Designing a nanobody against an archaeal nucleotidyltransferase domain-containing protein

The target is a nucleotidyltransferase domain-containing protein from Archaea: MSKRKTSTISIKQMLEEIKTRLVSTFDPKKIILFGSYAWGDPREASDLDLYIIMKSADPPHRRTVKVVDILWDLLEEQDMDILVVTPEELETQLHKGDPFVKEIIERGEILYERDNE

The starting binder is a nanobody, numbered sequentially along its chain: EVQLVESGGGQVETGGSLRLSCQASGSVSSILVMAWFRQRPGKEREFVATIRISSGSTTYGSSVKGRFTISRDNAKSTVYLQMNSLKPEDTAVYYCYAYLPGGFSWGQGTQVTVSS

Predicted complex (target, then binder):
Amino acid sequence: MSKRKTSTISIKQMLEEIKTRLVSTFDPKKIILFGSYAWGDPREASDLDLYIIMKSADPPHRRTVKVVDILWDLLEEQDMDILVVTPEELETQLHKGDPFVKEIIERGEILYERDNE
Amino acid sequence: EVQLVESGGGQVETGGSLRLSCQASGSVSSILVMAWFRQRPGKEREFVATIRISSGSTTYGSSVKGRFTISRDNAKSTVYLQMNSLKPEDTAVYYCYAYLPGGFSWGQGTQVTVSS
């Protein structure tokens, strides 16, 4: 494998690699790209903002650490801002009309969605 | 339970500047993201800017990018919105927002009026 070829990895390739690792490691319900890459102007080399919905018994801080641990090498090439929520937390916030979560769900780009109920 | 108090709104001429503040109290250590939203006359509440509390990473709505800057002072549990090059279209009620695990909070809002 040539190490030189990975120095020019595109954002599209980066997102596919992120998706593959998250799915295989955490079995998430959904992965959504939001923020500048989805809502704003990505030409300014903004962070990738990821909203990950998955079951977890961990407090939110620890969820983020676990995700960062499997994306560490990609973080050397691209800054990311990661939010991890449980399906229950998402349901609660949508029920309460959380406008931030509403923007993510309505205007975010779905990178992955699990098919089962 | 987080309470948010905005300040710094008012009237300003086109091209002017204002700085909004939002001070959080209560369970502030649980806050993951703080943001500003605004509601322009006749419009729904819309996203303006976010800041991730732990990292300082920021995101902006396209209509304000380059003119507005969100920042934080974690020691004071406060975020700011520096608004430069203001336009009449920026006239709105600006709301502070805090995202926490399983919940969120709004401030009461502060009016910004930009006159031509």

Every structure and outcome here comes from a model's prediction, and none from an experiment.

If we make S57R in the binder's CDR2, do we lose affinity? No, predicted affinity is kept, with no clear gain. The starting design has no reliably placed pose to compare. In the variant, the positively charged arginine forms salt bridges with the target's D47, D79 and D81 and a hydrogen bond to the backbone of M80. These attractive contacts bring no overall benefit, so the starting design remains the incumbent, the best so far.

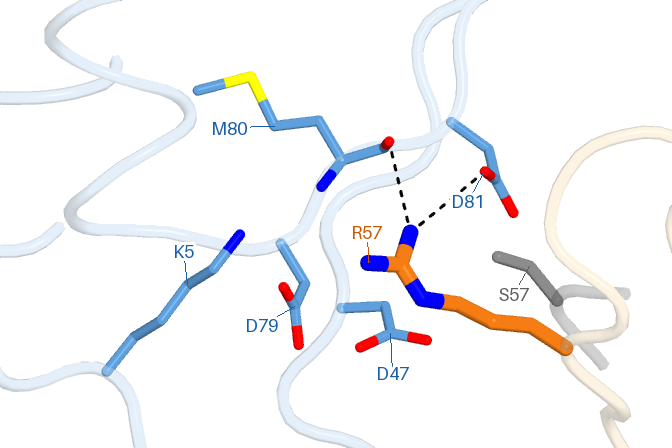
S57R beside target D47, D79, M80 and D81, with the old side chain in gray, the new one in orange and target residues in blue. Dashes in these pictures mark polar contacts in a single prediction; a bond that most other predictions lack is treated as absent in the text.

What would you expect if F104L were applied to CDR3? Expect weaker binding, according to the model. Neither version docks convincingly, so contacts cannot explain the loss of favor when an aromatic ring becomes a smaller, branched side chain. F104 stays.

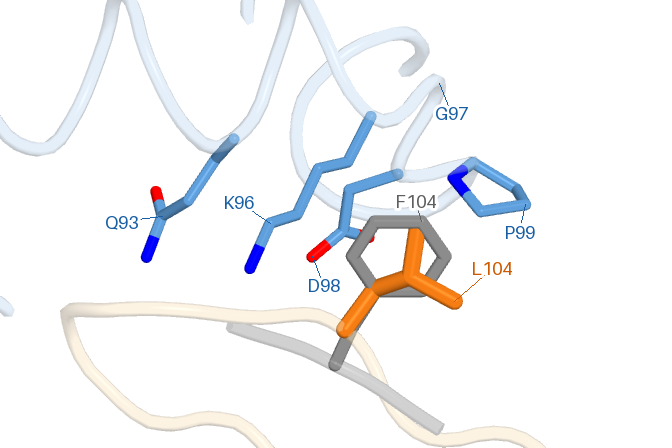
F104L with target Q93 and K96 through P99.

Does L100S, also in CDR3, strengthen binding? No, predicted binding stays about the same. The serine variant hydrogen bonds to the target's Q93, but through its backbone, which leucine could equally supply. The side chain may matter little here, and the incumbent keeps L100.

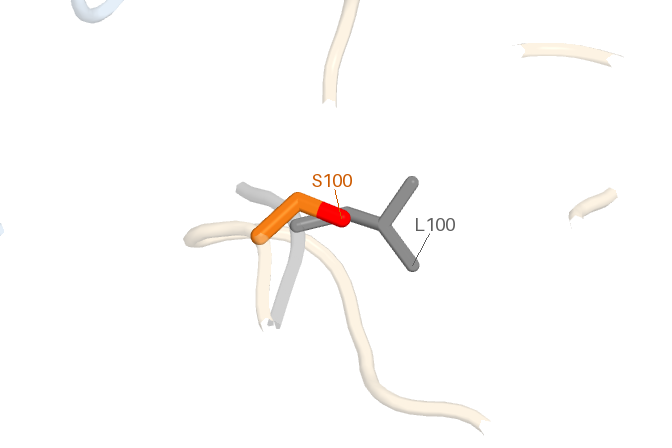
L100S, with no target residue near enough to be drawn.

If we swap in F104M, does the binder hold onto the target any differently? Yes, it is predicted to lose hold. Methionine is hydrophobic and flexible, but like leucine it lacks a ring. The pose is uncertain before and after, so a preference for the ring is only a guess. The change is dropped.

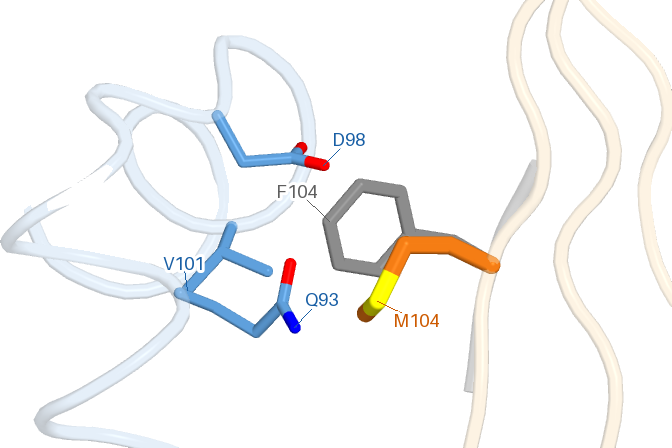
F104M with target Q93, D98 and V101, the old binder laid onto the new pose.

If we make L32Q in CDR1, do we lose affinity? No, the prediction is that we gain it. A defined pose now appears, with the glutamine resting against L83 on a target strand. Its carbon stem can touch that leucine while its amide tolerates water, which may suit a partly exposed site. The incumbent now carries Q32.

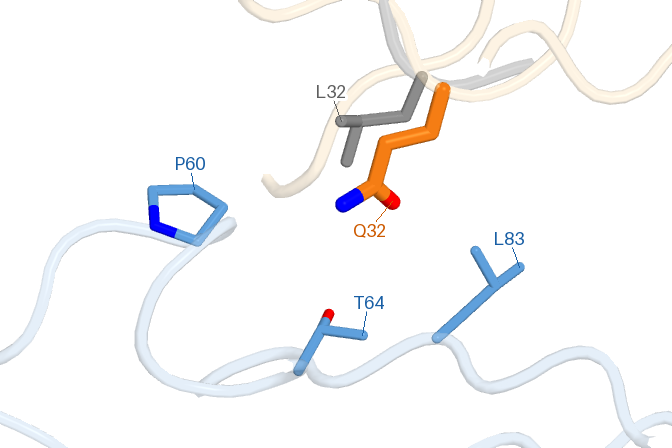
L32Q near target P60, T64 and L83.

What would you expect from Q32T? Expect much weaker binding in the model. Where glutamine lay against the target's L83, the threonine variant has no dependable pose. Threonine is polar too, but short and branched near the backbone, so polarity alone seems insufficient. Q32 stays.

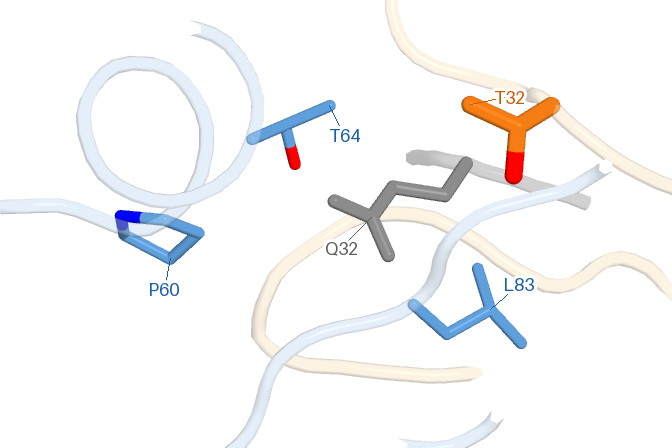
Q32T near target P60, T64 and L83.

Does R52W in CDR2 strengthen binding? Yes, it strengthens predicted binding. Arginine touched the target's D81 and formed a salt bridge with it. Tryptophan gives up that charge pairing but spreads across target F34, D49, D81, I82 and L83. Covering this partly hydrophobic surface is apparently worth more than the salt bridge, and W52 is carried forward.

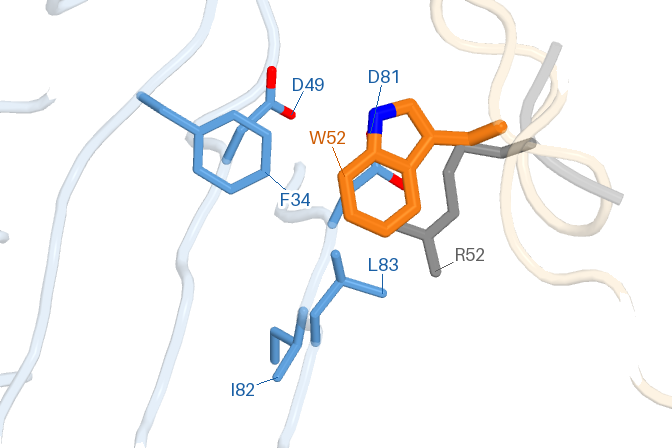
R52W with target F34, D49, D81, I82 and L83.

If we swap in Y99G in CDR3, does the binder hold on any differently? Yes, its predicted hold is far weaker. The tyrosine lay against the target's L83, F100 and V101, and with glycine the model cannot settle on a pose. Glycine both removes the side chain and loosens the backbone, and either could be responsible. The incumbent is unchanged.

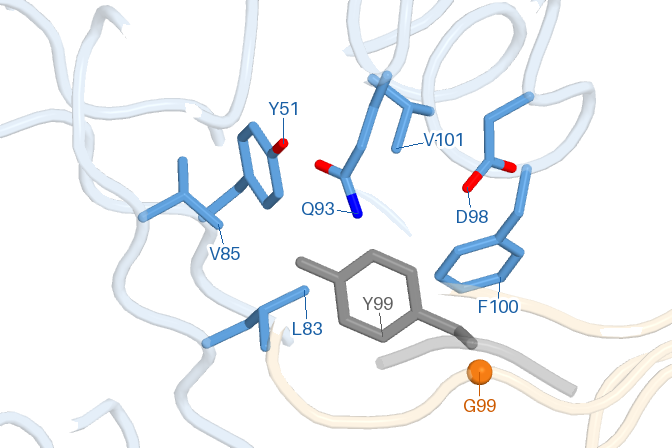
Y99G with target L83, Q93, D98, F100 and V101.

If we make G102I in CDR3, do we lose affinity? Yes, computed affinity falls. The glycine's backbone hydrogen bonded to Q93 on a target helix, whereas isoleucine only grazes that residue and E89. A bulky side chain may keep the loop from approaching closely enough for the bond. G102 stays.

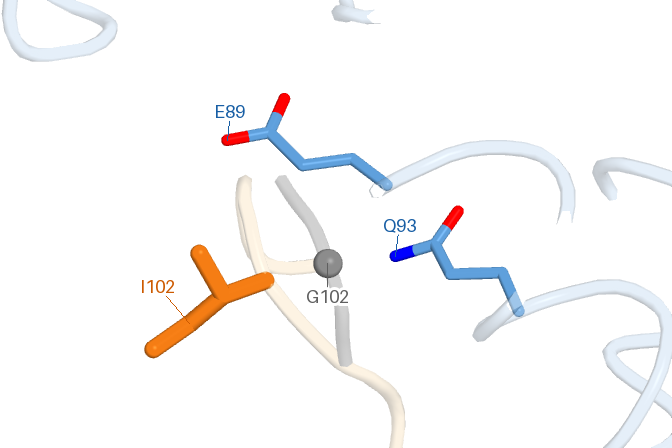
G102I beside target E89 and Q93.

What would you expect from W52Y? Expect stronger binding, as modelled. Tyrosine keeps the ring contacts with target F34, D81 and L83, lets go of I82, and hydrogen bonds to D49. The binder's V33 also comes to touch target L83. A smaller ring with a hydroxyl plausibly fits this mixed hydrophobic and acidic surface better. Y52 joins the incumbent.

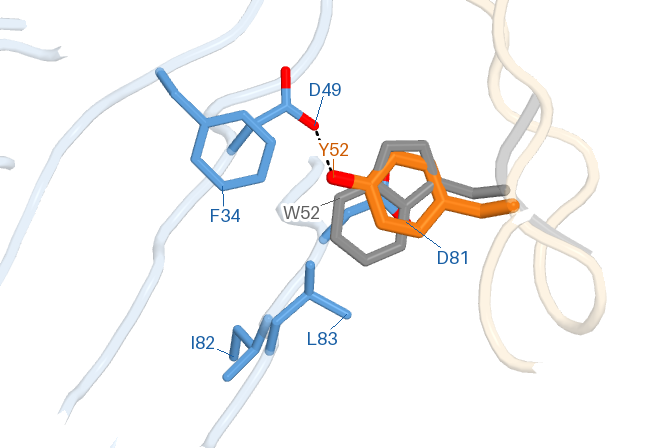
W52Y with target F34, D49, D81, I82 and L83.

Does G102L strengthen binding? No, predicted binding gets much weaker. Leucine leans against the target's E89, and position 102 loses its backbone hydrogen bond to target Q93. The binder's P101 picks up a backbone bond to Q93, evidently without making up the loss. As with isoleucine, bulk seems to disturb the loop's fit, and the glycine is kept.

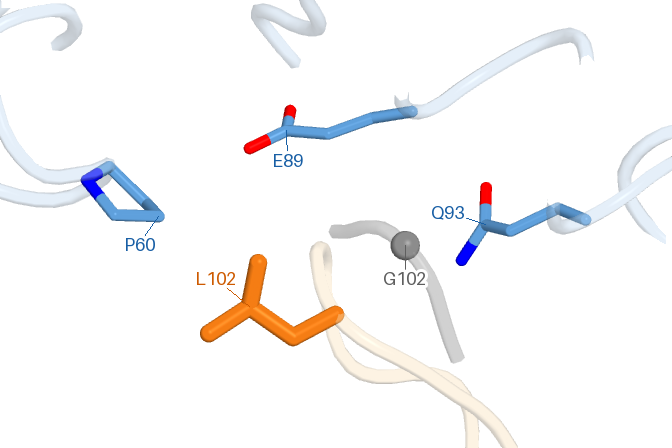
G102L near target P60, E89 and Q93.

If we swap in P101G in CDR3, does the binder hold on any differently? Yes, it loses much of its predicted hold. Proline sat against the target's P60, while glycine merely brushes P60, V85, E89 and Q93. The damage spreads: the binder's L100 and G102 lose their backbone bonds to target Q93, and its F104 leaves target G97. This suggests that the rigid proline shapes the loop for its neighbors. P101 stays.

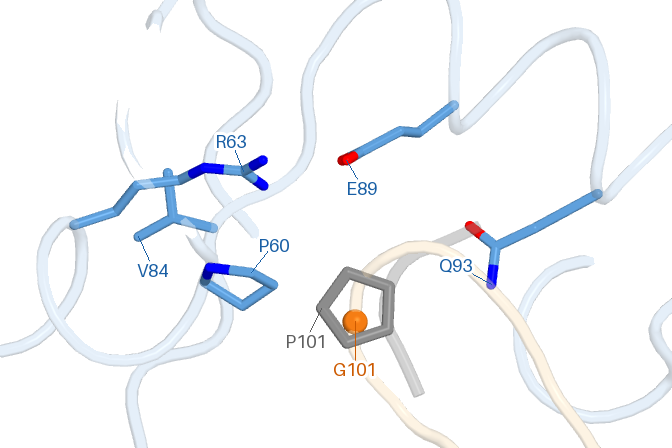
P101G with target P60, R63, V84, E89 and Q93.

If we make Q32N, do we lose affinity? Yes, modelled affinity falls. Asparagine offers the same amide on a stem one carbon shorter, and it still touches the target's L83, so the contacts leave the drop unexplained. Taken with threonine, it hints that reach matters. The incumbent keeps Q32.

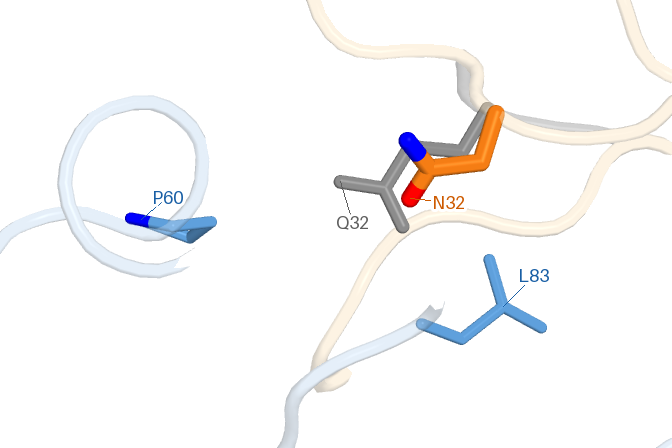
Q32N beside target P60 and L83.

What would you expect from F104K? Expect far weaker predicted binding. In the incumbent, the phenylalanine lies along the target's K96, G97, D98 and P99, and with lysine no reliable pose remains. A flexible, charged chain probably cannot replace a flat ring there, which fits the earlier losses with leucine and methionine. F104 stays.

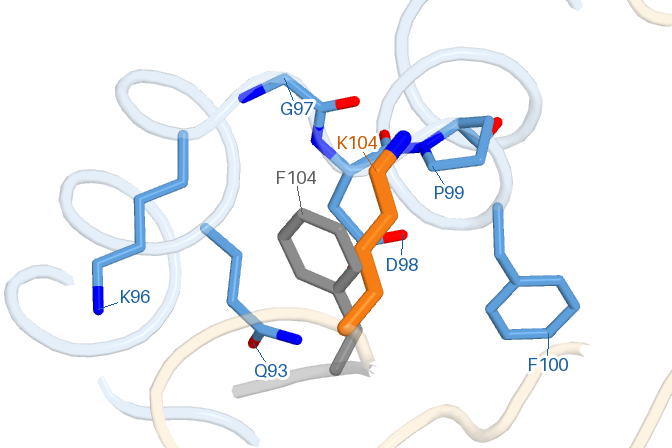
F104K with target Q93 and K96 through F100, the variant laid onto the earlier design's pose.

Do Y99S and G103A, made together in CDR3, strengthen binding? Yes, they strengthen it in the prediction. Serine trades the tyrosine's contacts with target L83, F100 and V101 for hydrogen bonds to target Q93 and D98. Alanine keeps the backbone bond to Q93 that glycine made. Elsewhere, the binder's Q32 gains a hydrogen bond to the backbone of target V84, and its P101 reaches target V85. Its Y52 now touches target F100 but loses the bond to D49.

Neither change is tested alone, so neither can claim the gain. Still, the ring at binder position 99 is dispensable in this setting, and glycine may have failed there because it offered neither packing nor side-chain hydrogen bonds. Both changes enter the incumbent.

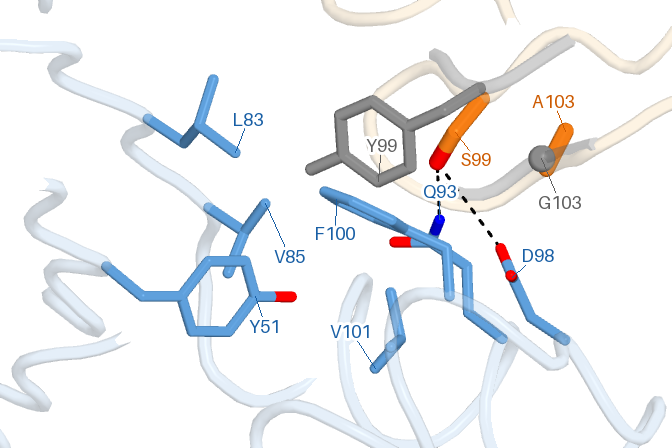
Y99S and G103A with target L83, V85, Q93, D98, F100 and V101.

If we swap in Y97N in CDR3, does the binder hold on any differently? Yes, its computed hold drops sharply. Tyrosine hydrogen bonded to the target's D98 and rested against D98, P99 and F100, while asparagine makes no lasting contact. The pose shifts, and the binder's V33 and Y52 both lose target L83. The tyrosine seems to help position the whole binder, and it is retained.

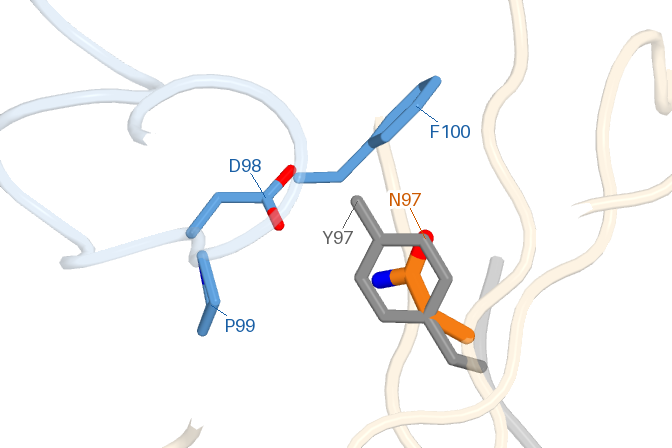
Y97N beside target D98, P99 and F100.

If we make P101H, do we lose affinity? Yes, predicted affinity falls steeply. Proline nestled among the target's P60, V85 and E89, but the histidine variant cannot be placed with confidence. Histidine is larger and lacks proline's backbone constraint, so it may spoil both the fit and the loop's shape. The incumbent stands.

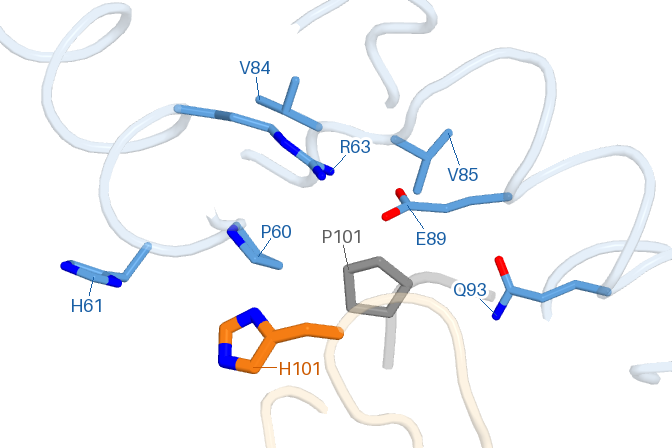
P101H with target P60, R63, V85, E89 and Q93.

What would you expect from P101Q and F104V together? Expect much weaker binding from the model. The proline touched target P60, V85 and E89, and the phenylalanine covered target K96 through P99. With both replaced, no convincing pose emerges. The blame cannot be divided, although other replacements at each position have hurt on their own. Neither change is kept.

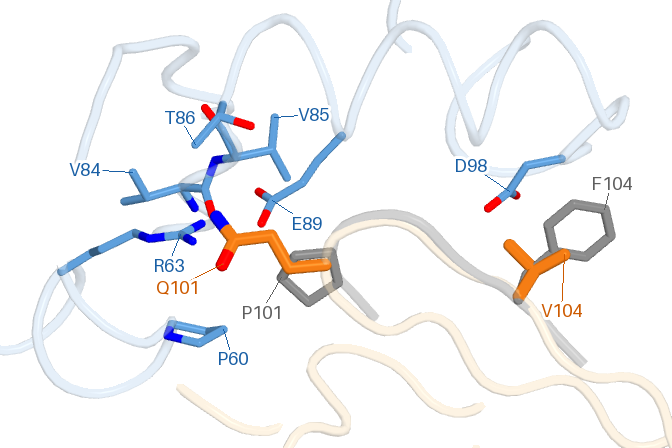
P101Q and F104V with target P60, V85, E89 and D98, the variant laid onto the earlier design's pose.

Does P101G strengthen binding now that the incumbent carries S99 and A103? No, predicted binding again gets much weaker. The proline's contacts with target P60, V85 and E89 give way to an unresolved pose. The altered loop appears to need its proline just as the earlier one did, and P101 stays.

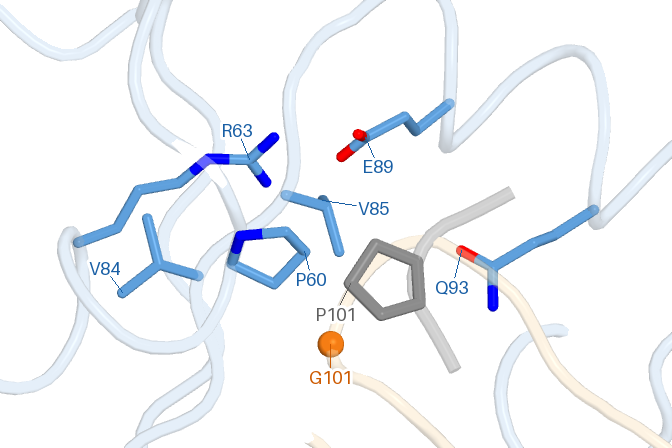
P101G with target P60, R63, V84, V85, E89 and Q93.

The best design overall carries L32Q, R52Y, Y99S and G103A. It is predicted to bind far better than the start, with a confidently modelled interface: EVQLVESGGGQVETGGSLRLSCQASGSVSSIQVMAWFRQRPGKEREFVATIYISSGSTTYGSSVKGRFTISRDNAKSTVYLQMNSLKPEDTAVYYCYASLPGAFSWGQGTQVTVSS

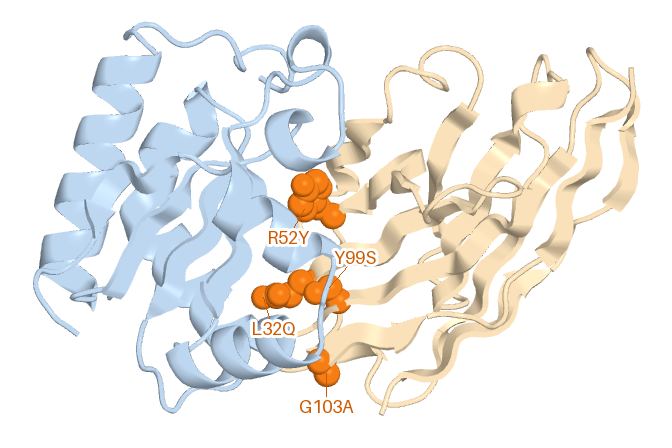
The final complex, with the target in pale blue, the binder in pale orange and the side chains that differ from the start as orange spheres.

So what does this target want? The predictions favor covering its L83 with the binder's Q32, V33 and Y52. Position 32 does best with a long polar side chain, which in the final model reaches the backbone of target V84. Position 52 prefers an aromatic ring to arginine, and tyrosine to tryptophan. The target's stretch from K96 to F100 favors rings too, supplied by the binder's Y97 and F104 and supported by framework W106. Framework F47 and K65 also meet target W39 and E44, though neither was varied.

Around the target's Q93, the predictions favor a compact CDR3 that bonds through its backbone, with proline at 101, glycine at 102, and serine at 99 paired with alanine at 103. Binder positions 57 and 100 look more tolerant, though each was tried only once, on the starting design, and added salt bridges at 57 brought no clear gain. The changes to avoid, by these predictions, are shortening Q32, removing the ring at 97 or 104, putting glycine at 99, replacing P101 and adding bulk at 102.